The site on this helix-turn-helix type 11 domain-containing protein from Anaerolineaceae posed a mixed chemical problem. Its helices and their connecting loop placed aliphatic side chains beside amides, carboxylates and exposed backbone, so an antibody Fv had to cover the nonpolar surface without leaving polar groups unpaired.

Target sequence: MDKTNKTEPAVGGGGQGLRTRGSVRYLDYTLVNILRQLPAGEKISMTDLAAARGCSERELRARIEALRRAGYPILSSTAKGGSGYWLDPAPEAVKQWKARTVRRAVKIIGLANAVQLELWDGDDEHNLDN

Starting Fv: VH: EVQLQQSGADLVKPGASVKLSCTASGFTLTNYQMHWVKQRPEQGLEWIGRIFPGNGSTKYDPKFQGKATITTDTSSNTAYLQLSSLTSEDTAVYYCASVSFADGGLLEYWGQGTSVTVSS VL: DIQMTQSPASLSASVGETVTITCRASGNIYGNLAWYQQKQGKSPQLLVYSASNLADGVPSRFSGSGSGTQYSLKINSLQPEDFGSYYCQHYNVYYSTFGGGTKLEIK

A model of the two together, with the target as the first chain:
């Protein structure tokens, strides 16, 4: 076996809302090394990174989340022609990624808040049943 | 223990195709990457390409585009290199190699090599 | 496309000597360089990764160094088992490129 971190987490340390409670975690430093090796300006897709690491995409997301919580500057983008993951500690690059991520989170919160039962008028269509 | 066992030597005619195999033991192919390397007599190492067995994604050195095709059969834990339209320049030893270090892309485990001789 | 230029192509030396082999990359490779040893009739074996890290079981008389476009493998106090061929490799997750090789022979 190689010298990479082979220990699997006892319980995956969920992202937002998903909870890691009392679990033992390890950080997948093989992912950090793969990303560090990318040529400048290059990105690696989720499907290729998962395949290169030998894990599922779901497991990859969990491992990336754990590394981000530990402070590794793993950035990502979904922009056409430029989607994928990369490692970049430059403060401006981190700032830009954070701003985009916050904008997406605000949109999601806004969608959740848009549902208002008082605007839905179908609930009383069968009020004779009562 | 990790081992890569390659198929035996081939003597083939110009214009034919050959398919070389590399069977892994001690690890599961879908958890790793498989690379192929060419070495002509009295020449250095040439990287041919690699495959990610987990999604089938391949990358080839431009010199081998159209010449080489890398595939895997995960049920038999085997990677393959197919060489088409053989010429005397394809006479070489072909190695499979696998990544096992934290610094991905490194070739720590190597097969014993398969000799291909192209002659009329 | 990164090209690797390895020198010298061949080198004669005596047991106990110190030798240095170099690789030049056509562009910055950020230390993503490995060194391999291949003895006659055998498969290559990894010696150095990430420019300067010795692989497990490699004697400390081997050392790698360099950055940017220029990299070196140094072998101190050559032993009889050190003769053979040496290759540098630029690598990343997508592709790889080998140098032309250096044949190290007994003088």
């Amino acid at each position: 076996m190689d010298k990479t971190n082979k220990t699997e987490p006892a319980v995956g340390g969920g992202g937002q809302g998903l909870r890691t409670r009392g679990s033992v975690r390890y950080l997948d430093y093989t992912l950090v090394n793969i990303l560090r090796q990318l040529p400048a300006g290059e990105k690696i897709s989720m499907t290729d990174l998962a395949a290169a690491r030998g894990c599922s995409e779901r497991e990859l997301r969990a491992r990336i989340e754990a590394l981000r919580r530990a402070g590794y500057p793993i950035l990502s983008s979904t922009a056409k022609g430029g989607s994928g993951y990369w490692l970049d500690p430059a403060p401006e690059a981190v700032k830009q990624w954070k701003a985009r991520t916050v904008r997406r989170a605000v949109k999601i919160i806004g969608l959740a808040n848009a549902v208002q039962l008082e605007l839905w008028d179908g609930d009383d269509e069968h009020n004779l049943d009562n | 223990e990790v081992q890569l066992q390659q198929s035996g030597a081939d003597l083939v005619k110009p214009g034919a195709s050959v398919k070389l195999s590399c069977t892994a033991s001690g690890f599961t192919l879908t958890n790793y990457q498989m690379h192929w390397v060419k070495q002509r007599p009295e020449q250095g190492l040439e990287w041919i390409g690699r495959i990610f067995p987990g999604n089938g994604s391949t990358k080839y050195d431009p010199k081998f585009q159209g010449k080489a095709t890398i595939t895997t059969d995960t049920s038999s834990n085997t990677a393959y290199l197919q060489l088409s339209s053989l010429t005397s320049e394809d006479t070489a030893v072909y190695y499979c190699a696998s990544v096992s270090f934290a610094d991905g892309g490194l070739l720590e485990y190597w097969g014993q090599g398969t000799s291909v001789t192209v002659s009329s | 496309d990164i090209q690797m230029t390895q020198s010298p192509a061949s080198l004669s030396a005596s047991v106990g000597e110190t030798v240095t082999i170099t690789c030049r990359a056509s562009g910055n490779i950020y230390g993503n360089l490995a060194w391999y040893q291949q003895k006659q009739g055998k498969s290559p074996q990894l010696l150095v990764y990430s420019a300067s890290n010795l692989a497990d079981g490699v004697p400390s008389r081997f050392s790698g160094s360099g950055s940017g476009t220029q990299y070196s493998l140094k072998i101190n106090s050559l032993q009889p088992e050190d003769f053979g061929s040496y290759y540098c490799q630029h690598y990343n997750v997508y592709y790889s490129t080998f140098g032309g090789g250096t044949k190290l022979e007994i003088k």

All structures were computed, and every statement about binding came from a prediction of the interface, not a measurement. Numbering is sequential along each chain. Binder residues carry VH or VL, and those without a chain label belong to the target.

In the starting model, VH Phe52 and VH Asn55 lay against the helix bearing Asp48 and Ala51, while the CDR-H3 backbone hydrogen-bonded to Asn33 and Gln37. VL Val93 and VL Tyr94 together covered Ile34, Leu38 and Ile44.

## Step 1: VL 30

With VL Tyr30Arg, the modelled interface improved. This CDR-L1 tyrosine had only grazed Ala40, whereas arginine hydrogen-bonded to the backbone of Arg36 and Leu38, and VL Tyr95 gained packing against Pro39. A long side chain ending in hydrogen-bond donors probably suited the carbonyls exposed at the end of the helix. This became the best design so far.

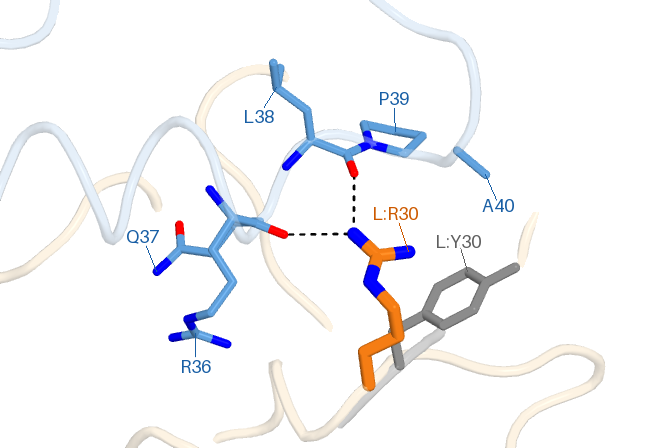
VL Tyr30Arg, with the old side chain in gray, the new one in orange, and target residues Arg36 to Ala40 in blue. In every panel, a dashed line is a polar contact in that particular model; the discussion ignores those that don't recur across predictions.

## Step 2: VH 55 and VL 93

VH Asn55Glu/VL Val93Met was predicted to be strongly deleterious. The asparagine had hydrogen-bonded to Asp48 and the Thr47 backbone, and the valine had rested on Ile34 and Ile44. The variant could not be placed reliably. Glutamate may have been repelled by Asp48, or methionine may have been too long, but the effects were not separated.

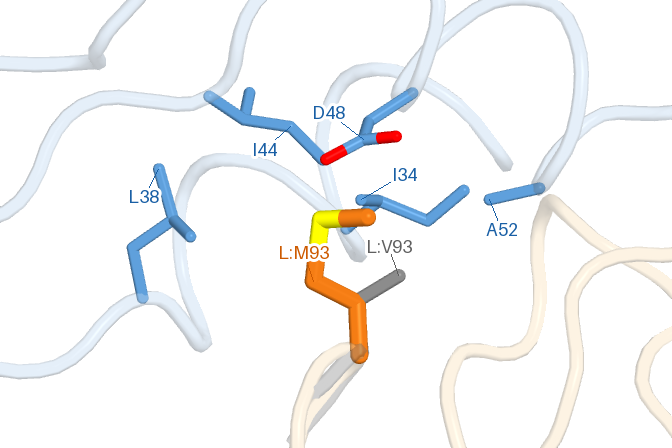
VL Val93Met, overlaid on the earlier pose, near target Ile34, Leu38 and Ile44.

## Step 3: VH 107

The modelled interface deteriorated sharply with VH Leu107Thr. This CDR-H3 leucine had made no consistent contact with the target, and the variant had no dependable pose, so the contacts did not explain the result.

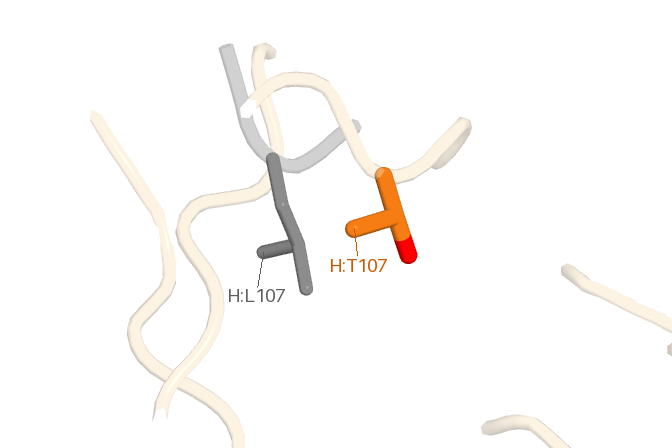
VH Leu107Thr, with no target residue close enough to be drawn.

## Step 4: VH 54 and VL 93

Combining VH Gly54His/VL Val93Leu was predicted to be highly deleterious. The CDR-H2 glycine had just brushed Ala51, and the CDR-L3 valine had covered Ile34 and Ile44. Both mutations added bulk, making crowding plausible, although no trustworthy pose emerged to show it.

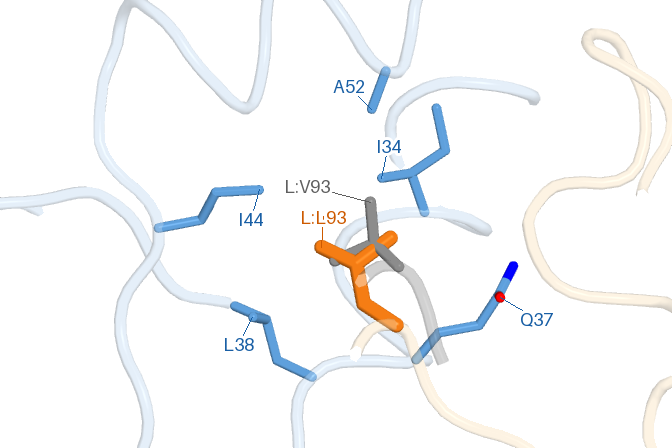
VL Val93Leu beside target Ile34, Gln37, Leu38 and Ile44.

## Step 5: VH 30, VH 57 and VL 93

Under VH Thr30Asn/VH Ser57Lys/VL Val93Ile, the modelled interface deteriorated greatly. The threonine had only skimmed target Ala51 and Gly54, but the serine had hydrogen-bonded to Asp48. Isoleucine kept the branching of the valine that had met Ile34 and Ile44, while adding a carbon. The pose was uncertain, and neither the missing serine hydroxyl nor the extra bulk could be singled out.

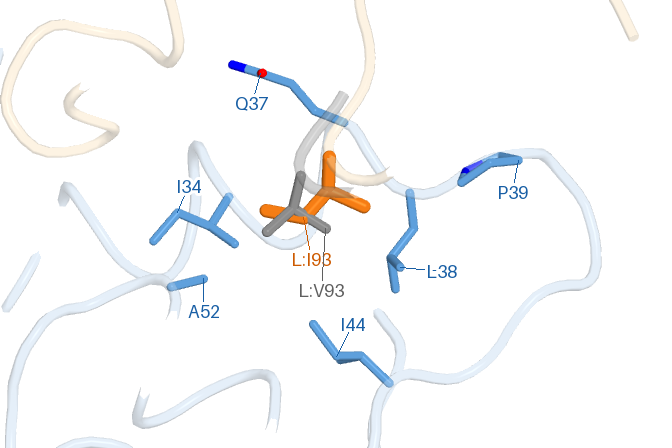
VL Val93Ile among target Ile34, Gln37, Leu38, Pro39 and Ile44.

## Step 6: VH 52, VH 103 and VL 92

VH Phe52Leu/VH Asp103His/VL Asn92His was predicted to be severely deleterious. The phenylalanine had lain across Asp48, Ala51 and Ala52, the aspartate had hydrogen-bonded to Asn33, and the asparagine had packed against Gln37 and Pro39. Separate parts of the interface were thus altered together, and no credible placement remained from which to apportion the loss.

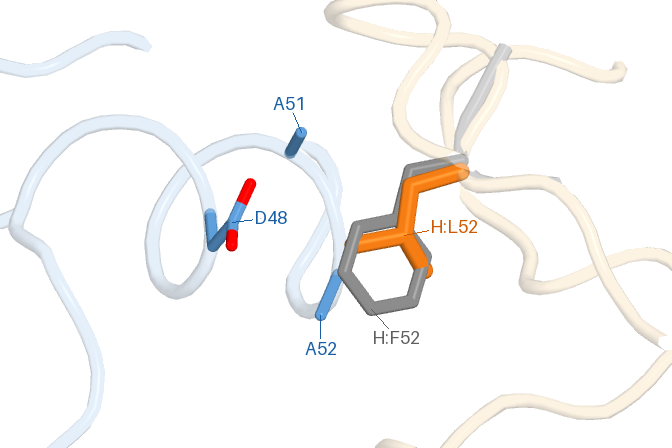
VH Phe52Leu, superimposed on the earlier pose, with target Asp48, Ala51 and Ala52.

## Step 7: VL 94

The single mutation VL Tyr94Phe made the modelled interface deteriorate. Phenylalanine kept the packing against Leu38 and Ile44 and added Pro39, but lacked tyrosine's hydrogen bond to Asp48. The pose shifted, and VL Tyr95 left Pro39. The position appeared to need a polar tip able to engage a target carboxylate, in addition to nonpolar surface.

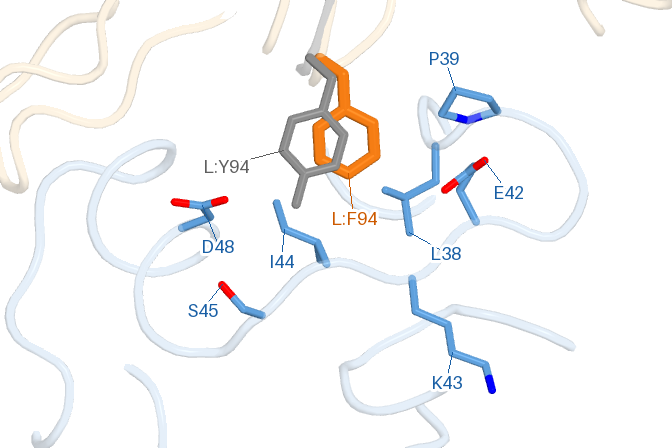
VL Tyr94Phe with target Leu38, Pro39, Ile44 and Asp48.

## Step 8: VH 54 and VL 50

VH Gly54Ala/VL Ser50Pro was predicted to be deleterious. Alanine turned a glancing contact with Ala51 into packing, while the CDR-L2 position made no consistent contact before or after. As the pose moved, VH Phe101 reached Ile34 and VL Val93 reached Leu38, but VL Arg30 lost its bond to the Arg36 backbone. The added packing apparently did not repay the rearrangement, which either mutation could have caused.

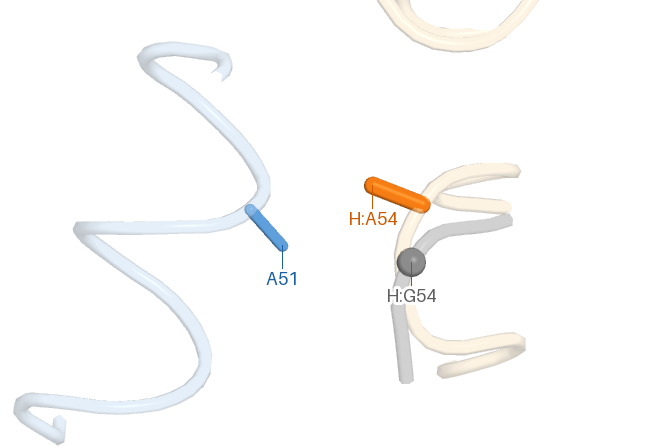
VH Gly54Ala next to target Ala51.

## Step 9: VH 103 and VL 30

The modelled interface deteriorated with VH Asp103Ile/VL Arg30Lys. Isoleucine gave up the hydrogen bond to Asn33, and lysine merely brushed Arg36, Leu38 and Ala40, without arginine's bonds to the backbone. VL Val93 gained a backbone hydrogen bond to Gln37. Positive charge alone seemed unable to reproduce the guanidinium contacts, though the VH mutation may have shared the cost.

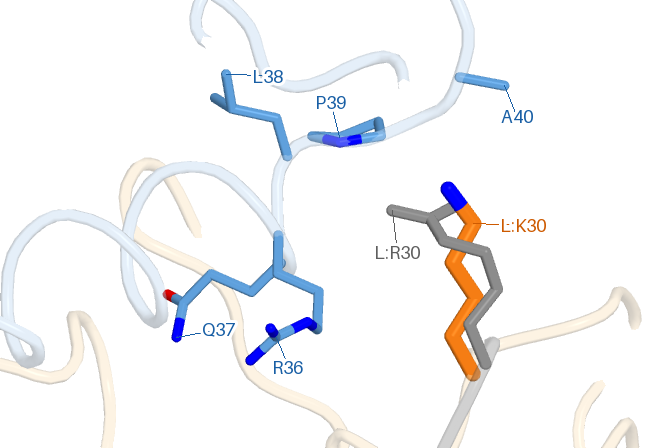
VL Arg30Lys alongside target residues Arg36 to Ala40.

## Step 10: VH 104

VH Gly104Leu, in CDR-H3, was predicted to be deleterious. Glycine had lightly touched Ile34 and Gln37, whereas leucine packed against Ile34 and Ala52 in a shifted pose. The new contacts did not explain the loss, but accommodating a bulky hydrophobic group may have strained the fit.

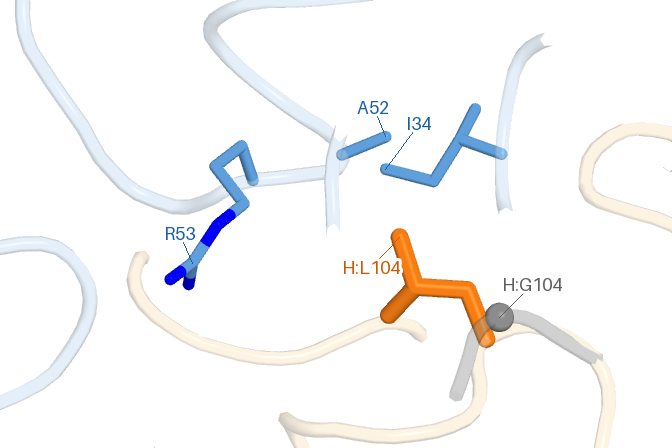
VH Gly104Leu near target Ile34, Ala52 and Arg53, with the old binder overlaid on the new pose.

## Step 11: VH 107 and VL 94

With VH Leu107Thr/VL Tyr94Arg, the modelled interface improved. Arginine preserved the packing against Leu38 and Ile44 and exchanged the hydrogen bond to Asp48 for a salt bridge with Glu42. The VH position still made no consistent contact. In the shifted pose, VH Phe101 met Gln37 and VL Ile2 met Pro39. However, VL Asp1 approached the like-charged Glu42, VH Asn55 lost its bonds to Thr47 and Asp48, and VL Arg30 lost its bond to Arg36.

This variant differed from that of step 3 only by VL Arg94, which pointed to the arginine as the source of the gain, probably by pairing a nonpolar stem with a charged tip. Both mutations were carried into the best design so far.

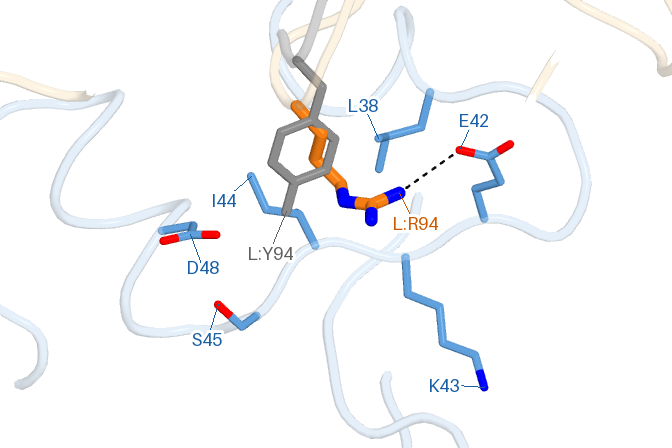
VL Tyr94Arg with target Leu38, Glu42, Ile44 and Asp48.

## Step 12: VH 52 and VL 29

VH Phe52Val/VL Ile29Leu was predicted to be strongly deleterious. The isoleucine had only grazed Pro39, while the phenylalanine had covered Asp48, Ala51 and Ala52. As in step 6, no reliable pose was found. A broad ring may suit a helix face lined with small alanines, although it was never replaced on its own.

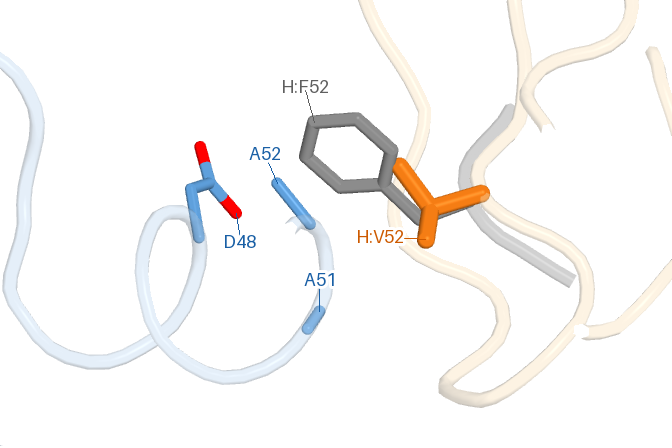
VH Phe52Val, placed on the earlier pose, facing target Asp48, Ala51 and Ala52.

## Step 13: VH 31, VH 103 and VH 104

VH Asn31Gly/VH Asp103Arg/VH Gly104Asp was predicted to be beneficial. VH Asp103 had by then been only brushing Thr30 and Asn33, whereas arginine packed against Tyr29 and hydrogen-bonded through its own backbone to Thr30. VH 104 stayed in marginal contact with Asn33, and VH 31 had no regular partner before or after.

The pose shifted, bringing VH Phe101 onto Ile34 and the backbones of VH Ala102 and VH Gly105 into hydrogen bonds with Asn33. CDR-H3 seemed better seated along this helix, though no single mutation could be credited. All three were kept in the best design so far.

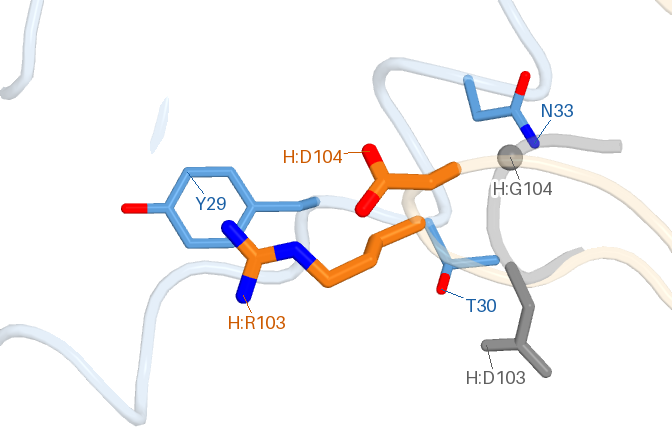
VH Asp103Arg/VH Gly104Asp beside target Tyr29, Thr30 and Asn33.

## Step 14: VH 103, VH 105 and VL 94

The modelled interface deteriorated sharply with VH Arg103Asp/VH Gly105Asp/VL Arg94Tyr. VH 103 let go of Tyr29 and Thr30, and VH 105 lost its backbone bond to Asn33. Tyrosine recovered the bond to Asp48 but gave up Leu38 and the Glu42 salt bridge. The shifted VL gained contacts with Gln37, while VL Ile2 left Pro39 and VL Asn28 lost a backbone bond to Ala40. The damage was probably spread across both chains.

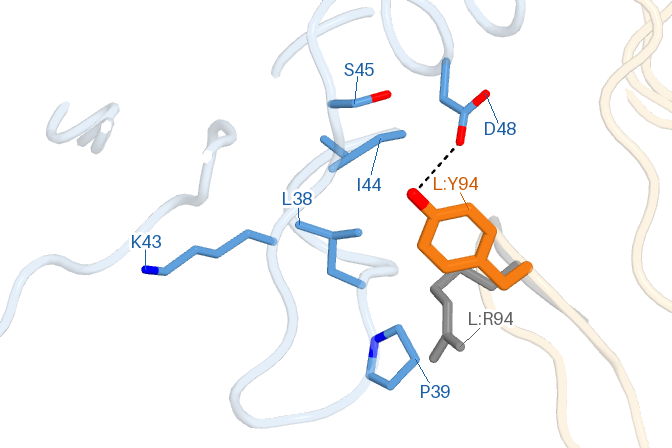
VL Arg94Tyr near target Leu38, Ile44 and Asp48, with the old binder superimposed on the new pose.

## Step 15: VH 55 and VH 57

The CDR-H2 pair VH Asn55Asp/VH Ser57Ile was predicted to be highly deleterious. In the best design so far, the asparagine had regained its hydrogen bonds to Asp48 and the Thr47 backbone, and the serine also bonded to Asp48. Aspartate retained only packing against Ala51, and isoleucine made only glancing contacts. The pose moved, and CDR-H3 lost contacts with Tyr29, Asn33 and Gln37. Replacing a carboxylate's donors with a like charge and a hydrocarbon was the likely cause.

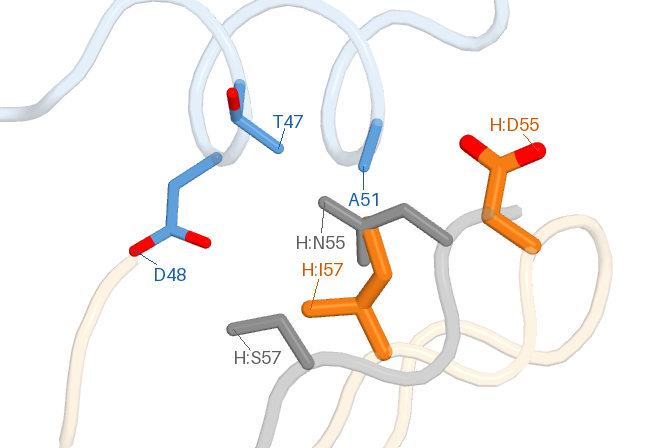
VH Asn55Asp/VH Ser57Ile opposite target Thr47, Asp48 and Ala51.

## Step 16: VL 30 and VL 95

With VL Arg30Phe/VL Tyr95Glu, the modelled interface deteriorated. The arginine had bonded to the backbone of Leu38 and Leu87 and rested on Pro39, while the tyrosine had packed against and hydrogen-bonded to Glu42. Neither replacement held a consistent contact. In the altered pose, VL Arg94 gained a bond to the Lys43 backbone, but VL Ile2 left Pro39 and VL Asn28 lost its bond to Ala40. Phenylalanine's lack of a side-chain donor and repulsion between glutamates could both have contributed.

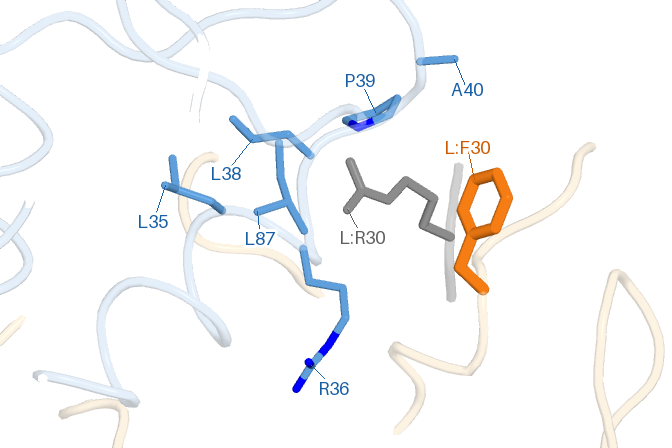
VL Arg30Phe with target Arg36, Leu38, Pro39 and Leu87.

## What the predictions favored

The best design overall came from step 13, with a confidently modelled interface that was greatly improved over the start. It carried VH Asn31Gly/Asp103Arg/Gly104Asp/Leu107Thr and VL Tyr30Arg/Tyr94Arg.

Final Fv: VH: EVQLQQSGADLVKPGASVKLSCTASGFTLTGYQMHWVKQRPEQGLEWIGRIFPGNGSTKYDPKFQGKATITTDTSSNTAYLQLSSLTSEDTAVYYCASVSFARDGLTEYWGQGTSVTVSS VL: DIQMTQSPASLSASVGETVTITCRASGNIRGNLAWYQQKQGKSPQLLVYSASNLADGVPSRFSGSGSGTQYSLKINSLQPEDFGSYYCQHYNVRYSTFGGGTKLEIK

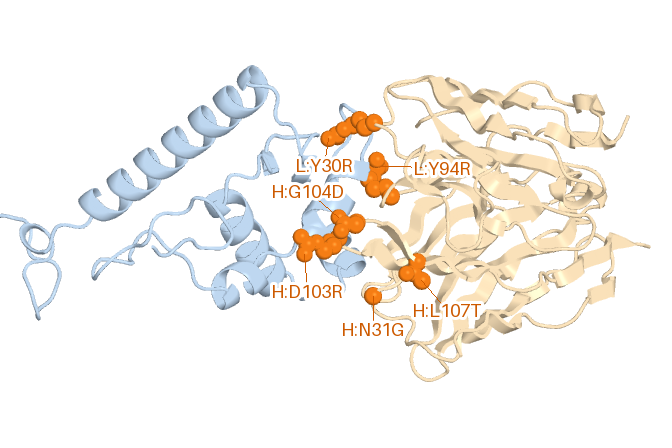
The final complex, with the target in pale blue, the binder in pale orange, and side chains that differ from the start as orange spheres.

The predictions favored hydrogen-bond donors around a closely fitted nonpolar patch. The clearest evidence supported arginine at VL 30, facing exposed backbone near Leu38, and at VL 94, lying over Leu38 and Ile44 to reach Glu42. Combined mutations gave less direct support to neutral donors at VH 55 and VH 57 for Asp48, tyrosine at VL 95 for Glu42, and arginine at VH 103 against Tyr29, with the neighboring backbone bonded to Asn33. They likewise suggested keeping an aromatic ring at VH 52 over Ala51 and Ala52, and a compact valine at VL 93 against Ile34 and Ile44.

The models disfavored designs that stripped donors from the target's carboxylates, placed acids at VH 55 or VL 95, enlarged VL 93 or VH 54, or put leucine at VH 104. Extra hydrophobic contact was not enough by itself: the predictions favored packing that also left the target's polar groups with partners.